# Side-chain recognition between a minibinder and a MarR family regulator

The target was a MarR family transcriptional regulator from Bacillales, possibly a single domain of it: MTFYRGGSKLNEQRTPHGEGSTESHGQYISAIYRHMQVLISTELAPYRIGSGQYIFLMAIAFQEAVTQKALSEKLLIDKTTTAKAIAKLEAEGYVRREADPADNRYQLLFLTESGREVVPKVQKALDRVKNKTRKGIADEQYDLMMQLLKTVLSNLTEHDAT

The starting design was a 64-residue minibinder: MLENIKALSEAADGEKAETLKEVYEKLKEYVKENPGLSDREIMELFEEEEPELYEKAESMAFFV

The predicted pose of the binder on its target:
Amino acid sequence: MTFYRGGSKLNEQRTPHGEGSTESHGQYISAIYRHMQVLISTELAPYRIGSGQYIFLMAIAFQEAVTQKALSEKLLIDKTTTAKAIAKLEAEGYVRREADPADNRYQLLFLTESGREVVPKVQKALDRVKNKTRKGIADEQYDLMMQLLKTVLSNLTEHDAT
Amino acid sequence: MLENIKALSEAADGEKAETLKEVYEKLKEYVKENPGLSDREIMELFEEEEPELYEKAESMAFFV
């Protein structure tokens, strides 16, 4: 029996399925998500922004004058979660609303001055989390990982295009 | 829109800063050439004409 350092050595014919691994990608994706949420919450606590809100702040920073509906659809996050996140960002003074002059039924979202000031700080905090997650991964391997993750996501969402 | 993108590019480093700077310069050009378009319409035009650059910048700006 051959043994690798770290206690995981796979024999040549490890499974009858021919894939060489029985590990579930769903297990790792779920665990990575939960750990990233904790790290993000810790890094953003000084700004009173939670791991459930930062994406909306950054999306508005990238393109102002968007509706909650458009954000919900772009980010693939349900309406209720979107509404709660936006309300929290408003309460913290980072986001404001204006009625759409073309259609008063819709509210457009903008950064406040405080929002514009905090966005670069949030970006730096997110970059610290990103640097931790990619530690020890060569740039070429990281690019491949991103390519594979995009393929997996596409497999889950492409049916909607037909 | 331009102010936000410029601020993001100046706060970033490495490839993110380079990408956001390129987006900023292209958006300036779109605004100059399309004075009647809103910021939303400019972003839609940019996304249509430069989909790879748009998606890259979006990913870098929104997420970890």
């Amino acid at each position: 029996m051959t043994f690798y350092r770290g206690g995981s050595k796979l024999n040549e014919q490890r499974t009858p399925h021919g894939e060489g691994s029985t590990e579930s990608h769903g297990q790792y994706i779920s665990a990575i998500y939960r750990h990233m949420q904790v790290l993000i919450s810790t890094e953003l606590a000084p700004y009173r922004i939670g791991s459930g809100q930062y994406i909306f702040l950054m999306a508005i920073a990238f393109q102002e004058a968007v509706t909650q509906k458009a954000l919900s659809e772009k980010l693939l996050i349900d309406k209720t979660t979107t509404a709660k996140a936006i309300a929290k960002l408003e309460a913290e003074g980072y986001v404001r609303r204006e009625a759409d002059p073309a259609d008063n039924r819709y509210q457009l979202l903008f950064l406040t001055e405080s929002g514009r000031e905090v966005v670069p700080k949030v970006q730096k905090a997110l970059d610290r989390v990103k640097n931790k997650t990619r530690k020890g991964i060569a740039d070429e391997q990281y690019d491949l990982m991103m390519q594979l993750l995009k393929t997996v996501l596409s497999n889950l969402t492409e049916h909607d295009a037909t | 829109m331009l102010e936000n993108i410029k601020a993001l590019s100046e706060a970033a480093d490495g490839e993110k800063a380079e990408t956001l700077k390129e987006v900023y310069e292209k958006l300036k050009e779109y605004v100059k050439e399309n004075p009647g378009l809103s910021d939303r319409e400019i972003m839609e035009l940019f996304e249509e004409e430069e989909p790879e650059l748009y998606e890259k910048a979006e990913s870098m700006a929104f997420f970890v």

## The site

The site was largely helical. Target F62 was surrounded by side chains from binder helices 1, 3 and 4, and helix 4 also covered target M58, A59, K74 and L75. Helix 1 lay against target V119 to K124, helix 2 reached target D127, and the binder's tail touched target M36, I40 and I55.

All structures described here, and every gain, loss or unchanged outcome, were computed rather than measured. Each variant was compared with its parent, the best design up to that point.

## D13E+K16R

Given D13E+K16R, the variant was expected to surpass its parent in binding. In the loop after helix 1, D13 had made no steady contact, whereas the longer E13 hydrogen-bonded to target N131 and formed a backbone hydrogen bond with target D127, despite their like charges. On helix 2, R16 kept lysine's salt bridge to target D127 and added packing against that residue and target Q123. Both substitutions were carried forward, their separate contributions unresolved.

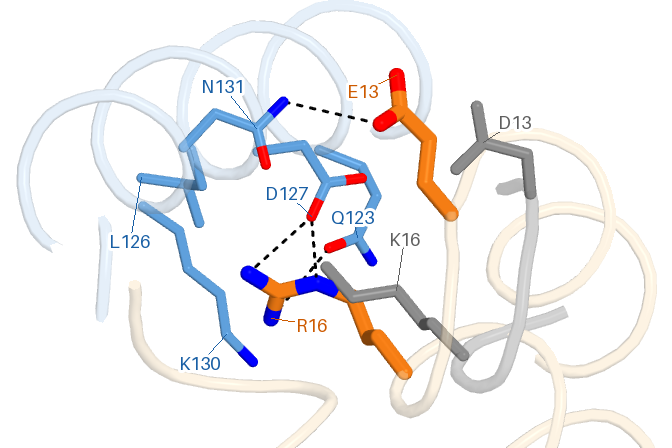
D13E+K16R beside target Q123, D127, K130 and N131, with old side chains gray, new ones orange and target residues blue. In every panel, a dashed line is a polar contact in that particular model; the text goes by what most predictions agree on, which may be fewer bonds.

## I5A

I5A amounted to a large downgrade in predicted binding. On helix 1, I5 had rested against target F62, but alanine made no lasting contact, and binder E13 lost its bond to target N131. The aromatic ring probably needed a larger nonpolar partner. The parent was retained.

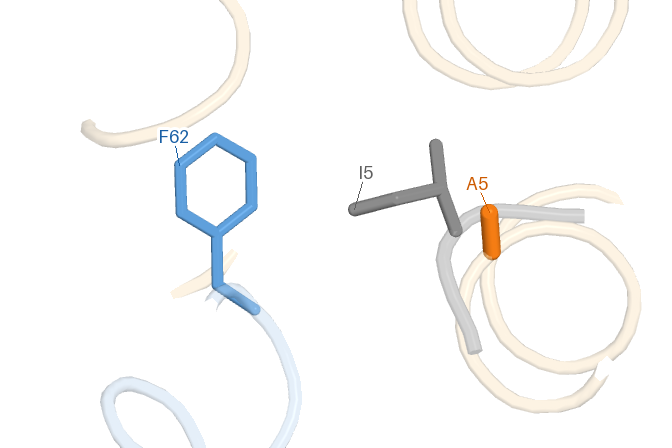
I5A beside target F62.

## E13R

After E13R, the predicted affinity was lower. Arginine kept the loop's backbone hydrogen bond with target D127 but lost the packing there and the bond to target N131. Although charge reversal might seem to suit a neighboring aspartate, no salt bridge formed. E13 stayed.

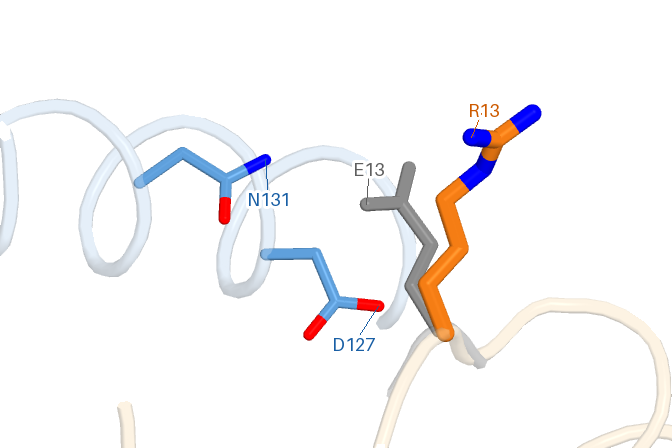
E13R with target D127 and N131.

## F62M

Binder F62M tended to improve modelled binding. This helix 4 phenylalanine had touched target M58, A59, F62, K74 and L75, of which methionine kept M58, A59 and L75. A flexible nonpolar chain may have fitted the patch more comfortably than a rigid ring, even with fewer partners. The variant became the parent.

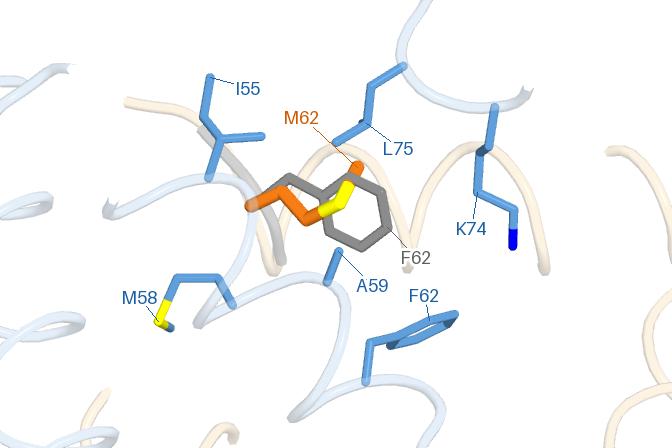
Binder F62M among target I55, M58, A59, F62, K74 and L75.

## M62D

The M62D variant fell far behind its parent in predicted binding. Aspartate gave up methionine's contacts with target M58, A59 and L75 and touched only target I55, while binder E13 lost its hydrogen bonds. A short, charged group was presumably ill suited to this hydrophobic surface. M62 was kept.

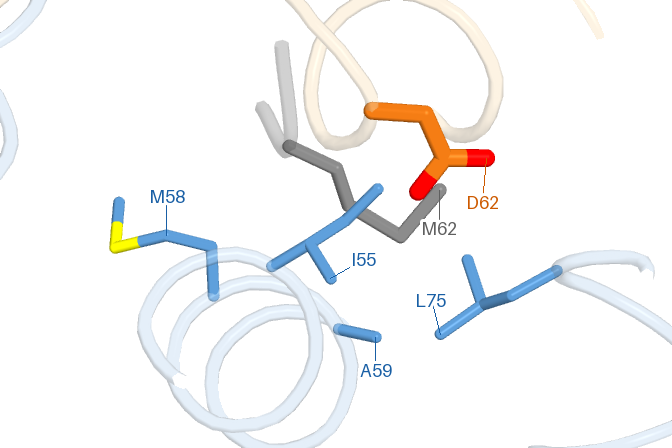
M62D near target I55, M58, A59 and L75.

## I5F+R16T

Given I5F+R16T, the variant was expected to bind about as well as its parent. F5 met target F62, as isoleucine had. T16 exchanged arginine's contacts with target Q123 and D127 for a hydrogen bond to target K130, also removing a positive charge from that lysine's vicinity. The substitutions could have been individually neutral or could have offset each other, and neither was adopted.

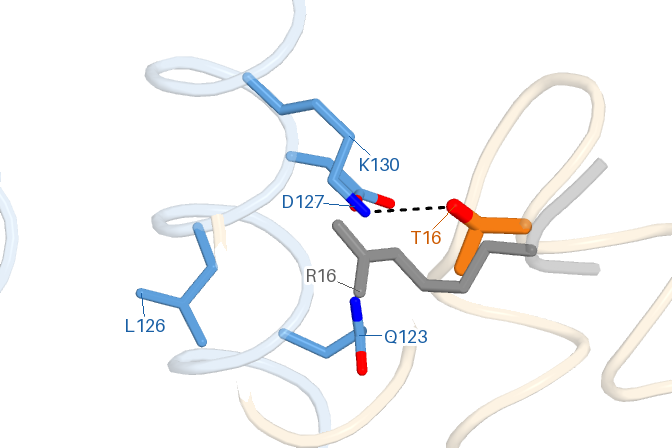
R16T with target Q123, D127 and K130.

## A61D

Binder A61D registered as a severe downgrade in computed binding and was discarded. The helix 4 alanine had lain against target F62. Aspartate kept that contact and also reached target M58, but the cost of stripping water from a carboxylate between nonpolar side chains probably outweighed the added packing.

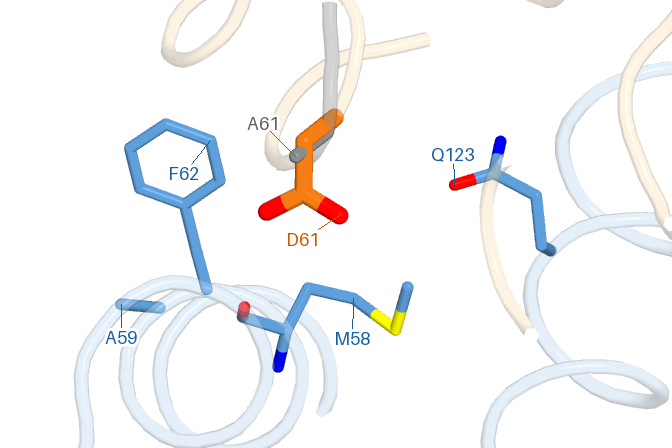
Binder A61D beside target M58, A59, F62 and Q123.

## A11L+L20F

After A11L+L20F, the modelled affinity was much lower. A11 had fitted against target P120, Q123 and K124, but leucine touched only the proline, and binder L8 lost its packing on target V119 and Q123. Position 20, on helix 2, merely grazed target Q123 with either side chain. Extra bulk may have displaced helix 1, though neither substitution was tested alone. Both were dropped.

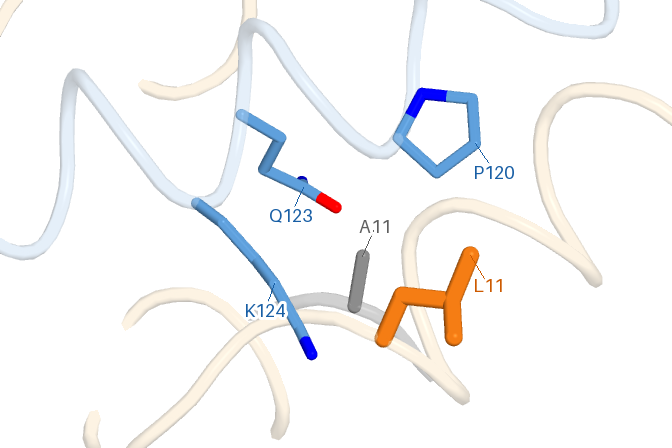
A11L against target P120, Q123 and K124.

## R16F

R16F tended to worsen predicted binding. Phenylalanine still leaned on target Q123 but could supply neither the hydrogen bond to it nor the salt bridge to target D127. This polar stretch apparently suited a polar partner better, and a salt bridge gained between binder R40 and target D100 did not make up the difference. R16 remained.

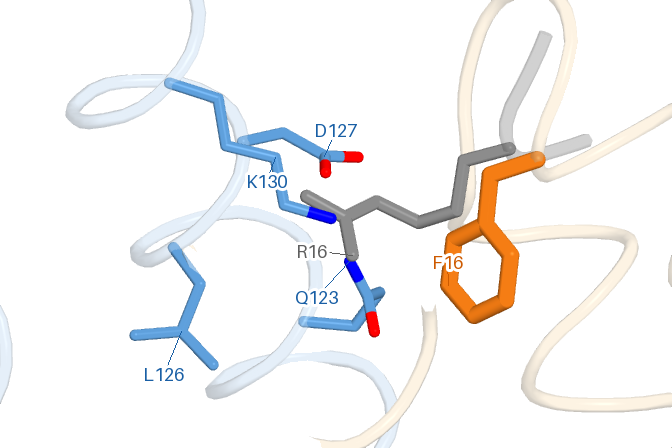
R16F near target Q123, D127 and K130.

## L8H

In computed binding, the L8H variant underperformed its parent by a wide margin. Leucine had packed against target V119 and Q123, whereas histidine only brushed the valine. Binder N4 also lost its hydrogen bonds to target A61 and E64, and binder I5 left target F62, suggesting that the polar ring unsettled helix 1. The parent stood.

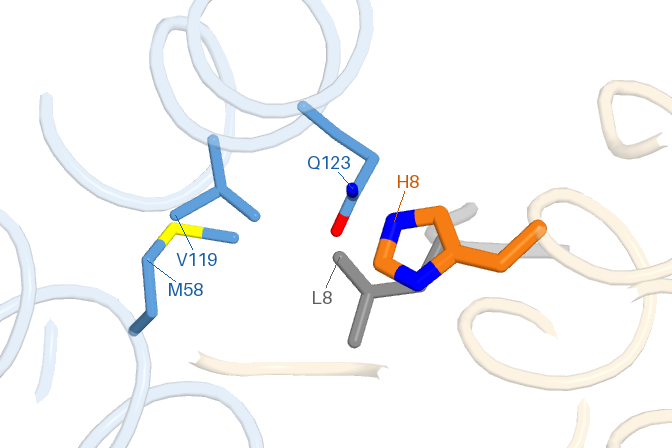
L8H with target M58, V119 and Q123.

## L8I

Given L8I, the variant was expected to roughly equal its parent in binding. Isoleucine preserved the contacts with target V119 and Q123 and added target M58. The position seemed to accept either aliphatic shape, and L8 was left in place.

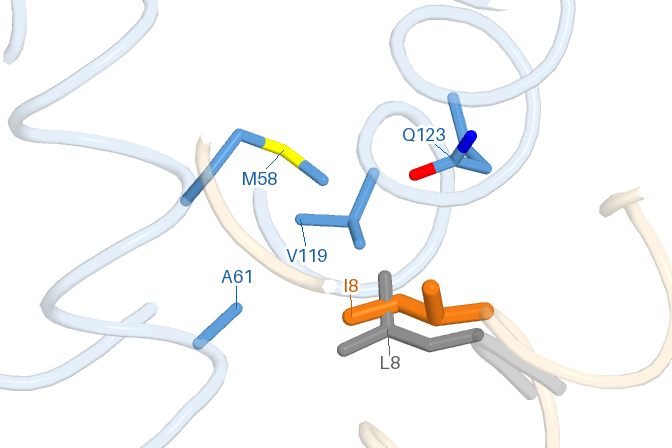
L8I with target M58, A61, V119 and Q123.

## I5V+E13D

I5V+E13D counted as a downgrade in predicted binding. Valine lost touch with target F62, while aspartate lost the hydrogen bonds to target D127 and N131 yet stayed near the former's negative charge. Each side chain was a carbon smaller, so lost reach at either could explain the result. Neither was kept.

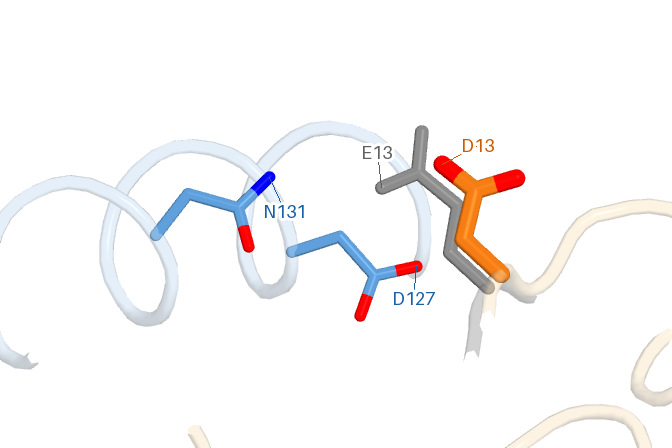
E13D beside target D127 and N131.

## N4I+E13G

After N4I+E13G, the computed affinity was about the same. On helix 1, hydrogen bonds from N4 to target A61, E64 and R116 gave way to packing of I4 on target A61, L111 and R116. G13 retained the backbone bond with target D127, shedding both the charge repulsion and the bond to target N131. Gains and losses may have balanced, and the parent was unchanged.

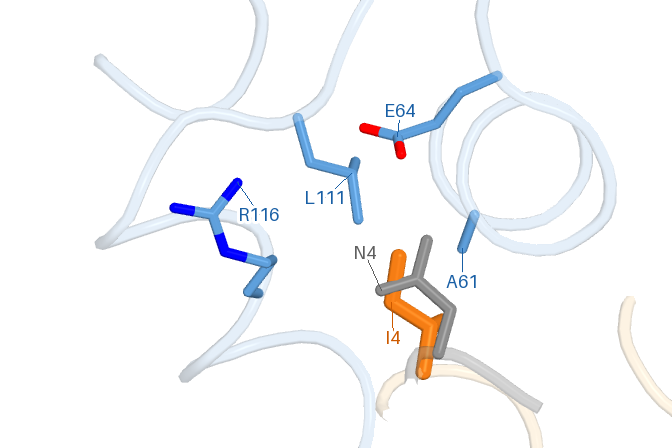
N4I among target A61, E64, L111 and R116.

## E58M

E58M tended to strengthen predicted binding. On helix 4, methionine gave up glutamate's salt bridge to target K74 but still packed against target F62 and K74. An uncharged chain plausibly suited the ring and the lysine's hydrocarbon stem better. Elsewhere, binder L20 reached target F62 and binder R40 bonded to the backbone of target A65. The substitution was carried forward.

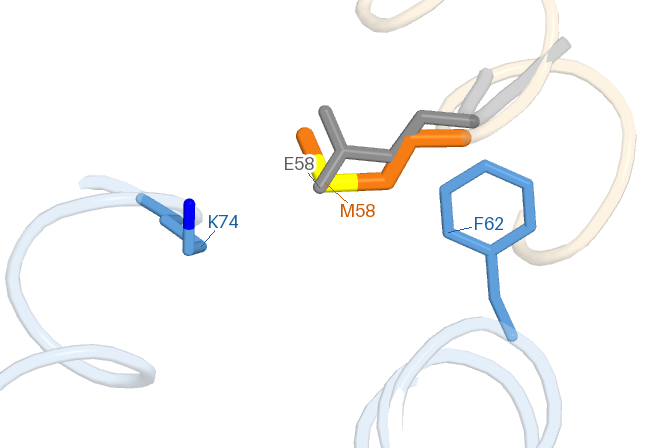
E58M against target F62 and K74.

## R40K

The R40K variant's modelled binding paralleled that of its parent. On helix 3, lysine kept the packing against target A65 and L108 but lost the hydrogen bond to the target A65 backbone and the salt bridge to target D100. Those polar links apparently added little on balance. R40 was retained.

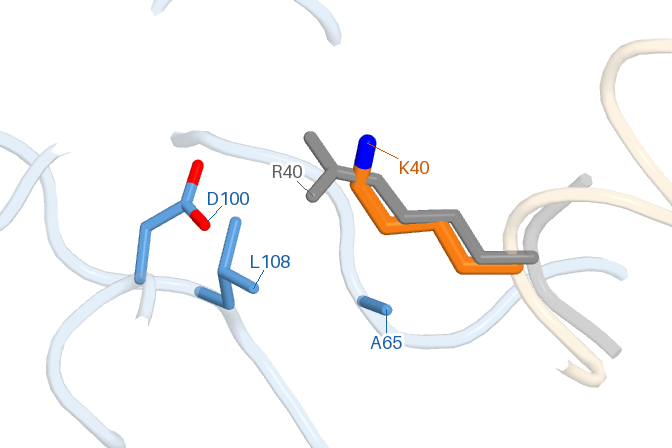
R40K near target A65, D100 and L108.

## M58F

Given binder M58F, the variant was expected to bind much like its parent. The ring kept methionine's contacts with target F62 and K74 and extended to target A59 and L75, while binder M62 lost the latter. Packing may simply have been redistributed between neighbors. Methionine stayed.

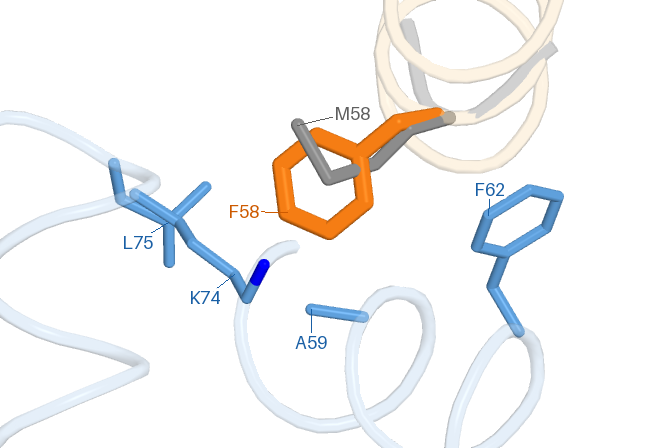
Binder M58F among target A59, F62, K74 and L75.

## M43L

M43L proved a steep downgrade in predicted binding and was not adopted. From helix 3, methionine had spanned target F62 and Q63, but leucine touched only the glutamine. Hydrophobicity alone seemed insufficient, probably because the branched chain lacked the reach to meet the ring.

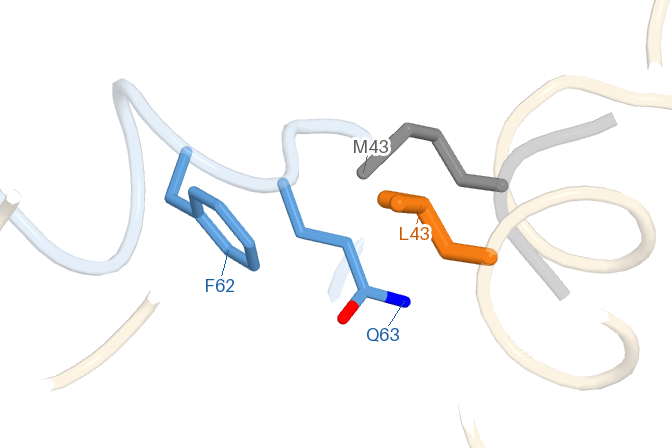
M43L beside target F62 and Q63.

## The resulting design and the target's preferences

The best design carried D13E+K16R+E58M+F62M. It was predicted to bind far better than the starting design, through a confidently modelled interface.

Its sequence was: MLENIKALSEAAEGERAETLKEVYEKLKEYVKENPGLSDREIMELFEEEEPELYEKAMSMAMFV

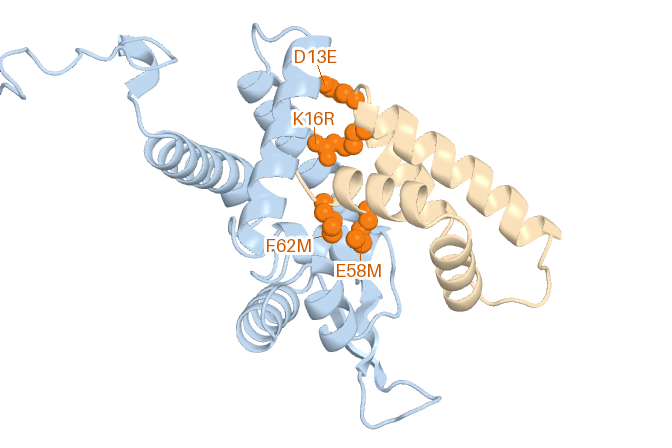
The whole final complex, with the target pale blue, the binder pale orange and side chains that differ from the start as orange spheres.

The predictions favored a nonpolar enclosure around target F62, built from a side chain of at least isoleucine's size at binder position 5, methionine at 43, methionine or phenylalanine at 58, and alanine at 61. Next to it, they favored methionine at binder position 62 for the patch of target M58, A59 and L75, and leucine or isoleucine at binder position 8 against target V119. A small residue at binder position 11 also seemed preferable, although that evidence came from a paired substitution.

Along the polar edge of target Q123, D127 and N131, the predictions favored binder E13 and R16, though G13 and T16 were each tolerated in a paired variant. Binder position 40 accepted arginine or lysine. The changes most strongly disfavored were aspartate at binder positions 61 or 62, histidine at 8, added bulk at 11 and 20 together, and alanine at 5 or leucine at 43, both of which withdrew from target F62.